Substitutions in an antibody Fv against a Flavobacteriales four-helix bundle protein

Target sequence: MKTNIPNSLRYPPIYLKAMEILQLSRHAAYTFVDDLCGLQSDGKEHPGIYFTGDMVQQSVSLGPEILKAEGQTFSEDKRHYAHRVRRLTKLLVATCERIEHSPVQSKDFLQMLKKELKLFKKLQRTWLLTL

Starting Fv: VH: QVQLVQSGAEVKKPGASVKVSCKASGYSFGAYGMSWVRQAPGQGLEWMGVILDPDNTQYAQKLQGRVTMTTDTSTSTAYMELRSLRSDDTAVYYCARNSLGAFDVWGQGTTVTVSS VL: DIQMTQSPSSLSASVGDRVTITCRASEDVDTLLSWYQQKPGKAPKLLIYAADELETGVPSRFSGSGSGTDFTLTISSLQPEDFATYYCQQNWDGATFGQGTKLEIK

In silico complex, binder last:
Amino acid sequence: MKTNIPNSLRYPPIYLKAMEILQLSRHAAYTFVDDLCGLQSDGKEHPGIYFTGDMVQQSVSLGPEILKAEGQTFSEDKRHYAHRVRRLTKLLVATCERIEHSPVQSKDFLQMLKKELKLFKKLQRTWLLTL
Amino acid sequence: QVQLVQSGAEVKKPGASVKVSCKASGYSFGAYGMSWVRQAPGQGLEWMGVILDPDNTQYAQKLQGRVTMTTDTSTSTAYMELRSLRSDDTAVYYCARNSLGAFDVWGQGTTVTVSS
Amino acid sequence: DIQMTQSPSSLSASVGDRVTITCRASEDVDTLLSWYQQKPGKAPKLLIYAADELETGVPSRFSGSGSGTDFTLTISSLQPEDFATYYCQQNWDGATFGQGTKLEIK
């Protein structure tokens, strides 16, 4: 995903962390799609395919919501968008847990993503206090 | 095995540019960002910047305008170009893989000497 | 810029000693703090990330603690191979390294 902010401007620190999460999610998704793309014995796709899509969608949304929060004039509006980032992060953690119970070949990217999200949740608490 | 292999030593005159390469192997190159760190003789470590992808880079403020970081995904290679070299740019330049907010794999270093 | 100050700048200790190195950030960096070991002529090696998480393959005698602005690296029982310079590094806003702590074995 391409951002609209020029590289010469200083992104908020949490934004680049969100971009790291997106980068990792995209590469994890490529590996999970290969593992899960076949039909099951009942002729349906494994539900993990849909969870993989959710993982990427949720990750893609983190950056833009952070920038919306930072761009508000009033603190109550800033908090509104910051709480959306927190909610997306919780959804993303839950989605990673659902994929973890799917038949993916390697869970290394999932474990890395879960660790990154744990750090990101801590960062959000500090970030919210500075808005 | 995860490995970062950098280009060889460079000797440059003030005002010139240098471009250091860092070839990655043993991992999915696009899954991680790449940071560059330099170390002047007898000095500590200085972070220069990071590239995640062509649209997401961050440079150390003191180097803004003089440094460009790029990647070539087809060759799994990262590049750091430092322009308008000065004698105080003499250092060993490292590439380092970003993982979980830390630098978990480092290149062997590239010595750049800037002298008249 | 976030400044990182390490203490002490150098330290002499004997094999078997417990060694403590501290790092202080000029701003709250939460737990986004890493520790590195560097031996002469070599690239740095990651020891600890996220303030207290031990990197794979690093001996358990190394540990980290702290959050916010004050951080500590501890070596519980110093070994001969631990002679090196140690750096802390914040990664909350860009990255900033401490000035380093040189550990000499008596």

The site was a helical surface running from Pro13 to His27 and from Phe109 to Thr126, with hydrophobic side chains set among charged and polar ones. Binder residues carry HC (heavy chain) or LC (light chain), and all others belong to the target. Numbering is sequential along each chain, with no antibody scheme applied.

All structures and binding effects here were computed by a model, and none was measured. Each trial was built on and compared with the reference, meaning the best design up to that point.

1. Serine in place of HC Gly101, valine in place of LC Thr31 and leucine in place of LC Asp93 gave weaker predicted binding. The first two positions had only grazed the target, while LC Asp93 had rested against Pro13. The variant could not be placed reliably, so there were no new contacts to explain the loss, and none of the substitutions was kept.

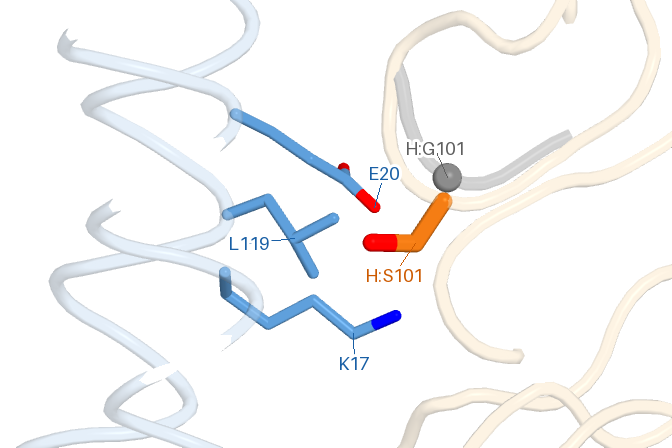
Serine in place of HC Gly101 near Lys17, Glu20 and Leu119, with the old side chain gray, the new one orange and target residues blue. Throughout, dashed lines are the polar contacts of just the one model drawn; the discussion ignores those that don't recur across predictions.

2. With isoleucine in place of HC Leu52, serine in place of HC Gly101 and asparagine in place of LC Asp93, predicted binding was much stronger. HC Ile52 packed against Leu16, Glu20 and Gln23, where leucine had covered Met19 and Glu20, and kept the backbone hydrogen bond with Gln23. LC Asn93 still lay on Pro13, and HC Ser101 made only light contact. Its neighbor HC Leu100 left Lys115 but gained packing on Lys17 and backbone hydrogen bonds with Glu20 and Glu116, so a better-seated CDR-H3 may have contributed. All three substitutions entered the reference.

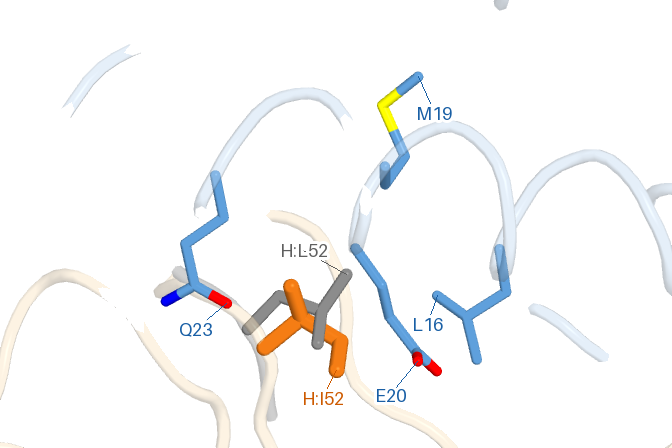
Isoleucine in place of HC Leu52, with Leu16, Met19, Glu20 and Gln23.

3. Alanine in place of HC Ser99 and valine in place of LC Thr31 made predicted binding stronger. Both original residues had hardly engaged the target. Now HC Ala99 packed on Met112 and LC Val31 on Lys122, whose long hydrocarbon stem can suit a nonpolar partner. The Fv shifted, bringing HC Tyr32 onto Leu24 and HC Leu100 onto Met112 and Lys115, while HC Tyr32 and HC Gly33 lost backbone hydrogen bonds with Gln23. The added hydrophobic packing presumably outweighed those losses, and both substitutions were carried forward. With HC Ser101 and LC Val31 now accepted, LC Leu93 became the main suspect in trial 1.

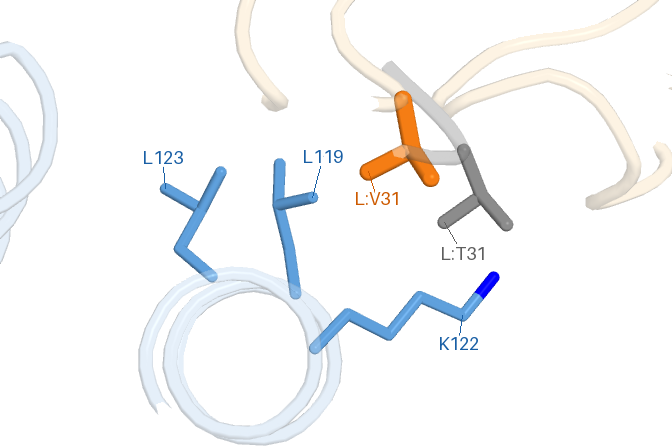
Valine in place of LC Thr31, with Leu119, Lys122 and Leu123.

4. Lysine in place of HC Ser28, asparagine in place of HC Tyr32 and tyrosine in place of HC Asn56 left predicted binding about the same. HC Lys28 added His27 to the existing Phe109 contact, and HC Tyr56 reached Leu16. The smaller HC Asn32, however, gave up the ring's packing on Leu24 and Met112, and LC Glu53 stopped packing on Lys118. Gains and losses may have canceled, and the reference stood.

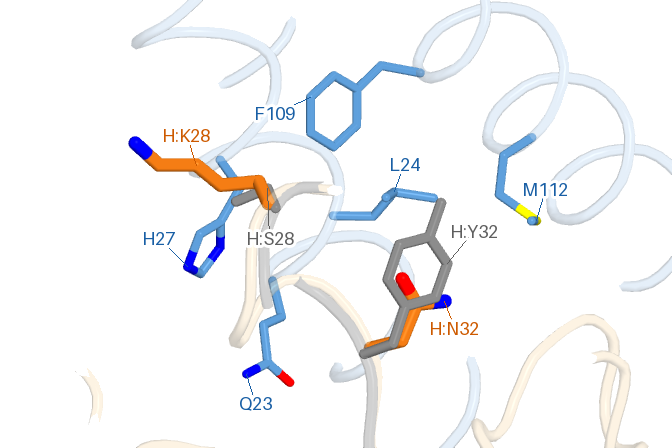
Lysine in place of HC Ser28 and asparagine in place of HC Tyr32, with Gln23, Leu24, His27, Phe109 and Met112.

5. Predicted binding was weaker with serine in place of LC Glu53 and glutamine in place of LC Asn91. The glutamate had packed on Lys118 and formed salt bridges with both Lys118 and Lys122, whereas the short, neutral serine held neither. LC Gln91 gained a backbone hydrogen bond with Lys17, but the Fv moved and HC Ala99 and HC Leu100 left Met112. Losing the charge pairs was a plausible cause, and the variant was dropped.

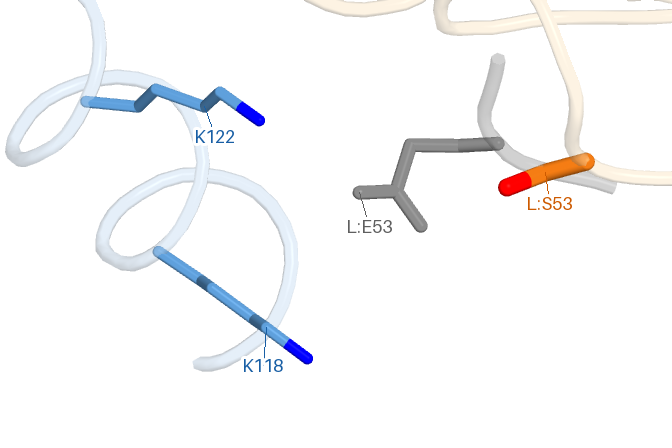
Serine in place of LC Glu53, with Lys118 and Lys122.

6. Leucine in place of HC Ile52, histidine in place of HC Arg97 and aspartate in place of LC Tyr49 produced much weaker predicted binding and were discarded. HC Leu52 recovered its original contacts, and LC Asp49 formed a salt bridge with Lys115, which the tyrosine had only brushed. Yet the pose changed, and HC Ala99 and HC Leu100 again came off Met112. HC Arg97 had scarcely touched the target, but an arginine here commonly braces the base of CDR-H3, so its replacement may have acted indirectly.

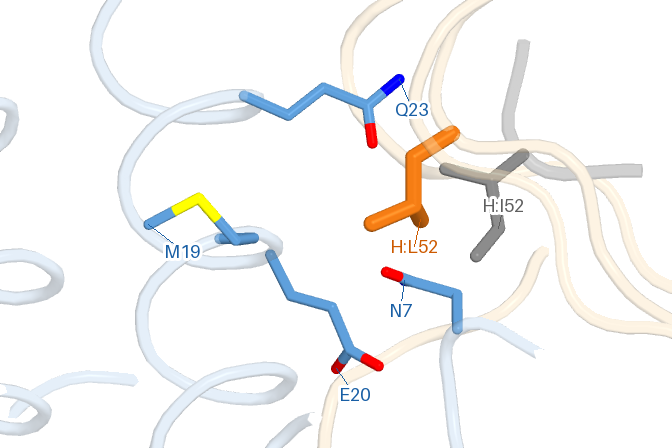
Leucine in place of HC Ile52, with Asn7, Met19, Glu20 and Gln23.

7. Phenylalanine in place of HC Gly30, together with glutamate in place of HC Asp104, weakened predicted binding. HC Phe30 kept the backbone hydrogen bond with Gln23 and added both packing and a backbone hydrogen bond with His27. HC Glu104, like the aspartate, merely skimmed Met112. These contacts did not account for the decline, and the reference was retained.

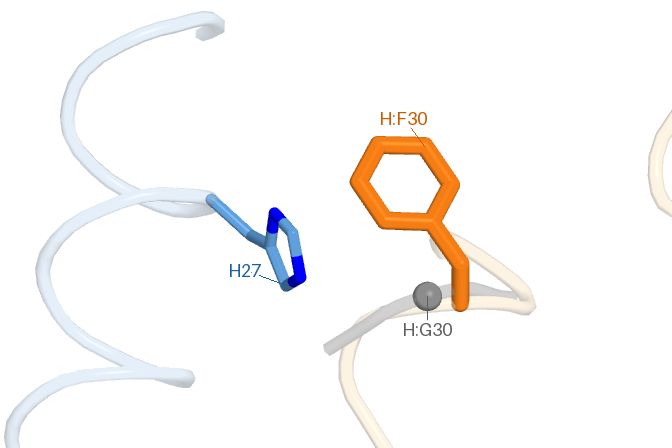
Phenylalanine in place of HC Gly30, with His27.

8. Histidine in place of HC Gly33, leucine in place of LC Val31 and aspartate in place of LC Glu53 led to weaker predicted binding. HC His33 packed on Glu20 and hydrogen-bonded to Gln23, which glycine had barely reached, and LC Leu31 stayed on Lys122. The shorter LC Asp53 preserved both salt bridges but lost the packing on Lys118. LC Asp30 also stopped packing on Leu123, and LC Ala50 on Leu119. A looser light-chain fit may explain the result, and nothing was kept.

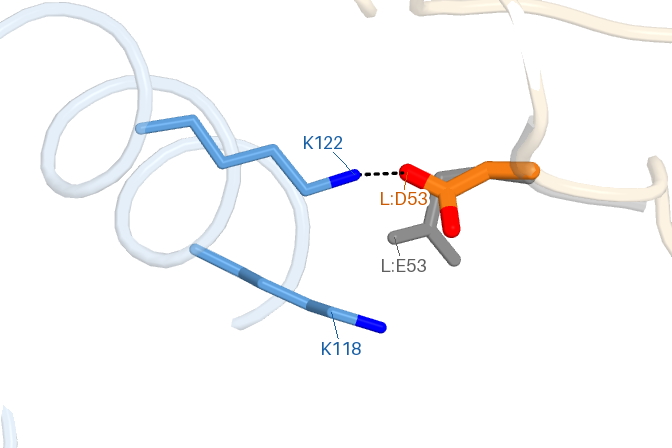
Aspartate in place of LC Glu53, with Lys118 and Lys122.

9. For isoleucine in place of HC Gly30, serine in place of HC Gly33 and phenylalanine in place of LC Leu32, predicted binding was much weaker. LC Leu32 had sat against Leu119 and Leu123, and both glycines had been near Gln23. No dependable pose emerged for this rejected variant, so crowding by the larger side chains remained only a guess.

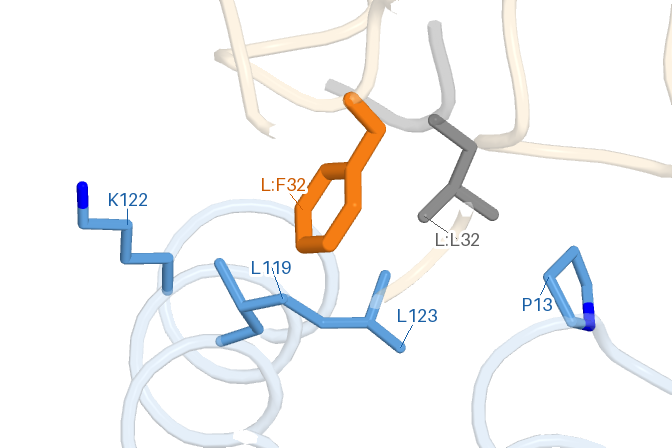
Phenylalanine in place of LC Leu32, with Pro13, Leu119, Lys122 and Leu123.

10. Lysine in place of HC Asp104 and glutamine in place of LC Glu53 made predicted binding much weaker, and neither was adopted. The model settled on no convincing complex. Glutamine lacked the charge that had paired with Lys118 and Lys122, while lysine could have disrupted the usual pairing of HC Asp104 with HC Arg97. Both also made the Fv more positive opposite a lysine-rich helix.

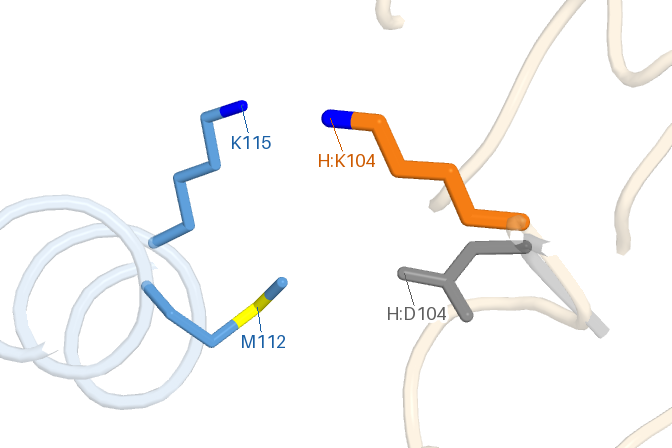
Lysine in place of HC Asp104, overlaid on the reference pose, with Met112 and Lys115.

11. Asparagine in place of HC Gly30 and isoleucine in place of HC Leu100 left predicted binding essentially unchanged. HC Asn30 kept the backbone hydrogen bond with Gln23. In a shifted pose, HC Ile100 traded Met112 and Lys115 for Lys17, Glu20, Ile21 and Leu119, while staying on Glu116. HC Ala99 left Met112, HC Ser101 lost its hydrogen bond to Lys17, and LC Leu32 left Leu119. This looked like an equally good alternative fit, and the reference remained.

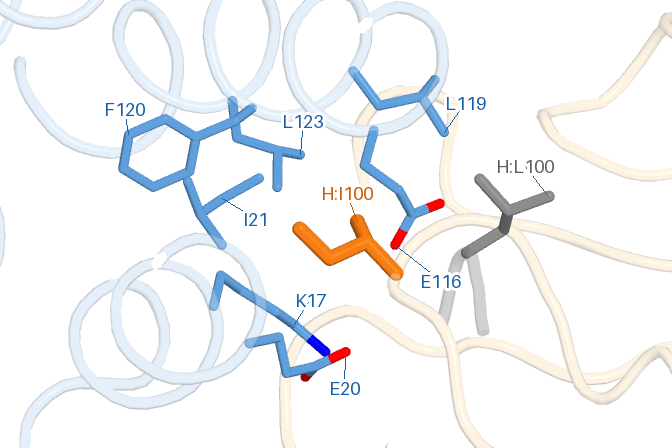
Isoleucine in place of HC Leu100, with Lys17, Glu20, Ile21, Glu116, Leu119, Phe120 and Leu123.

12. Phenylalanine in place of HC Tyr32 and tyrosine in place of HC Arg97 resulted in much weaker predicted binding. HC Phe32 held Leu24 and Met112 and added Glu116, while HC Tyr97 made no lasting contact. Despite some gains elsewhere, HC Ala31 lost Phe109, HC Ala99 lost Met112 and LC Asp30 lost Leu123. As in trial 6, a structural role for the arginine was plausible but not isolated. The pair was set aside.

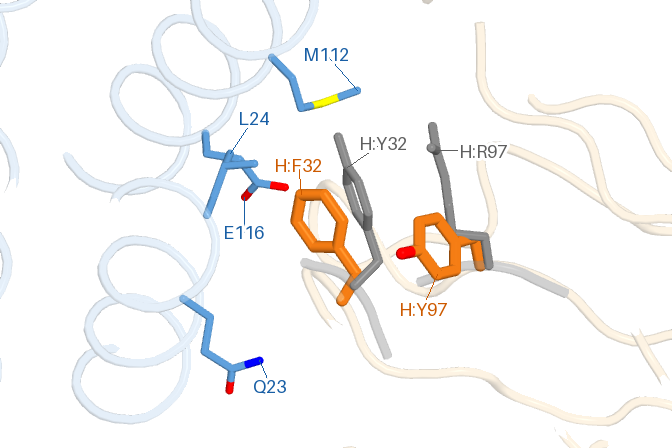
Phenylalanine in place of HC Tyr32 and tyrosine in place of HC Arg97, with Gln23, Leu24, Met112 and Glu116.

13. With asparagine in place of HC Gly30 and tryptophan in place of LC Asp30, predicted binding became much weaker. LC Asp30 had packed on Leu123 and Thr126 and hydrogen-bonded to the latter, and the variant had no trustworthy pose. Since HC Asn30 had been tolerated in trial 11, the bulky tryptophan was the likelier cause. Neither was kept.

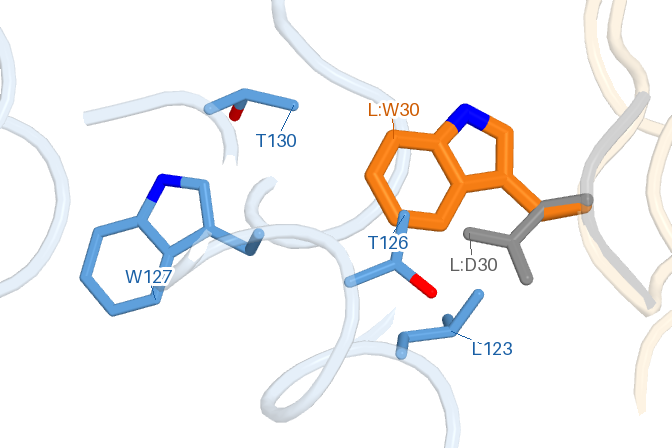
Tryptophan in place of LC Asp30, overlaid on the reference pose, with Leu123, Thr126, Trp127 and Thr130.

14. Glycine in place of HC Ser101 and aspartate in place of LC Asn93, both starting residues, gave weaker predicted binding. Glycine could not supply the serine's hydrogen bond to Lys17, although LC Asp93 regained contact with Pro13. As the Fv shifted, HC Ala99 left Met112, LC Asp52 lost its salt bridge with Lys122, and LC Glu53 lost its packing on Lys118. This supported keeping HC Ser101 and LC Asn93 without separating their contributions.

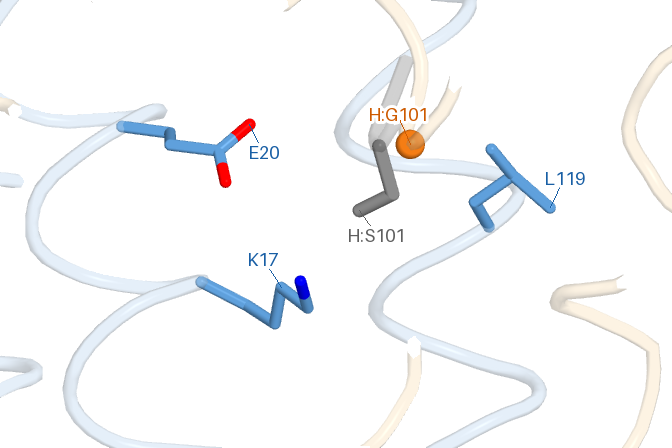
Glycine in place of HC Ser101, with Lys17, Glu20 and Leu119.

The best design overall came from trial 3 and carried HC Ile52, HC Ala99, HC Ser101, LC Val31 and LC Asn93. Its interface was confidently modeled, and its predicted binding was much stronger than that of the starting Fv.

Final Fv: VH: QVQLVQSGAEVKKPGASVKVSCKASGYSFGAYGMSWVRQAPGQGLEWMGVIIDPDNTQYAQKLQGRVTMTTDTSTSTAYMELRSLRSDDTAVYYCARNALSAFDVWGQGTTVTVSS VL: DIQMTQSPSSLSASVGDRVTITCRASEDVDVLLSWYQQKPGKAPKLLIYAADELETGVPSRFSGSGSGTDFTLTISSLQPEDFATYYCQQNWNGATFGQGTKLEIK

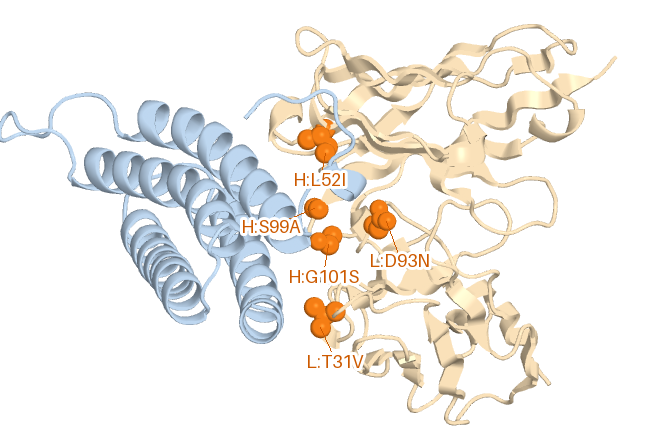
The final complex, with the target pale blue, the binder pale orange and side chains that differ from the start as orange spheres.

On this target, the predictions favored hydrophobic cover for Leu24, Phe109 and Met112, supplied by HC Ala31, HC Tyr32, HC Ala99 and HC Leu100. They favored modest nonpolar side chains at LC positions 31, 32 and 50 against Lys122, Leu119 and Leu123, with LC Trp92 on Pro13. Lys118 and Lys122 suited acidic partners, LC Glu53 for both and LC Asp52 for Lys122, while the small polar HC Ser101 and LC Asp30 hydrogen-bonded to Lys17 and Thr126.

The changes to avoid, all inferred from combined substitutions, were neutralizing or shortening LC Glu53, replacing HC Arg97 or HC Asp104, and adding bulk at LC positions 30 and 32 or large hydrophobes at HC position 30. A new local contact often failed to strengthen predicted binding, particularly when packing elsewhere was lost.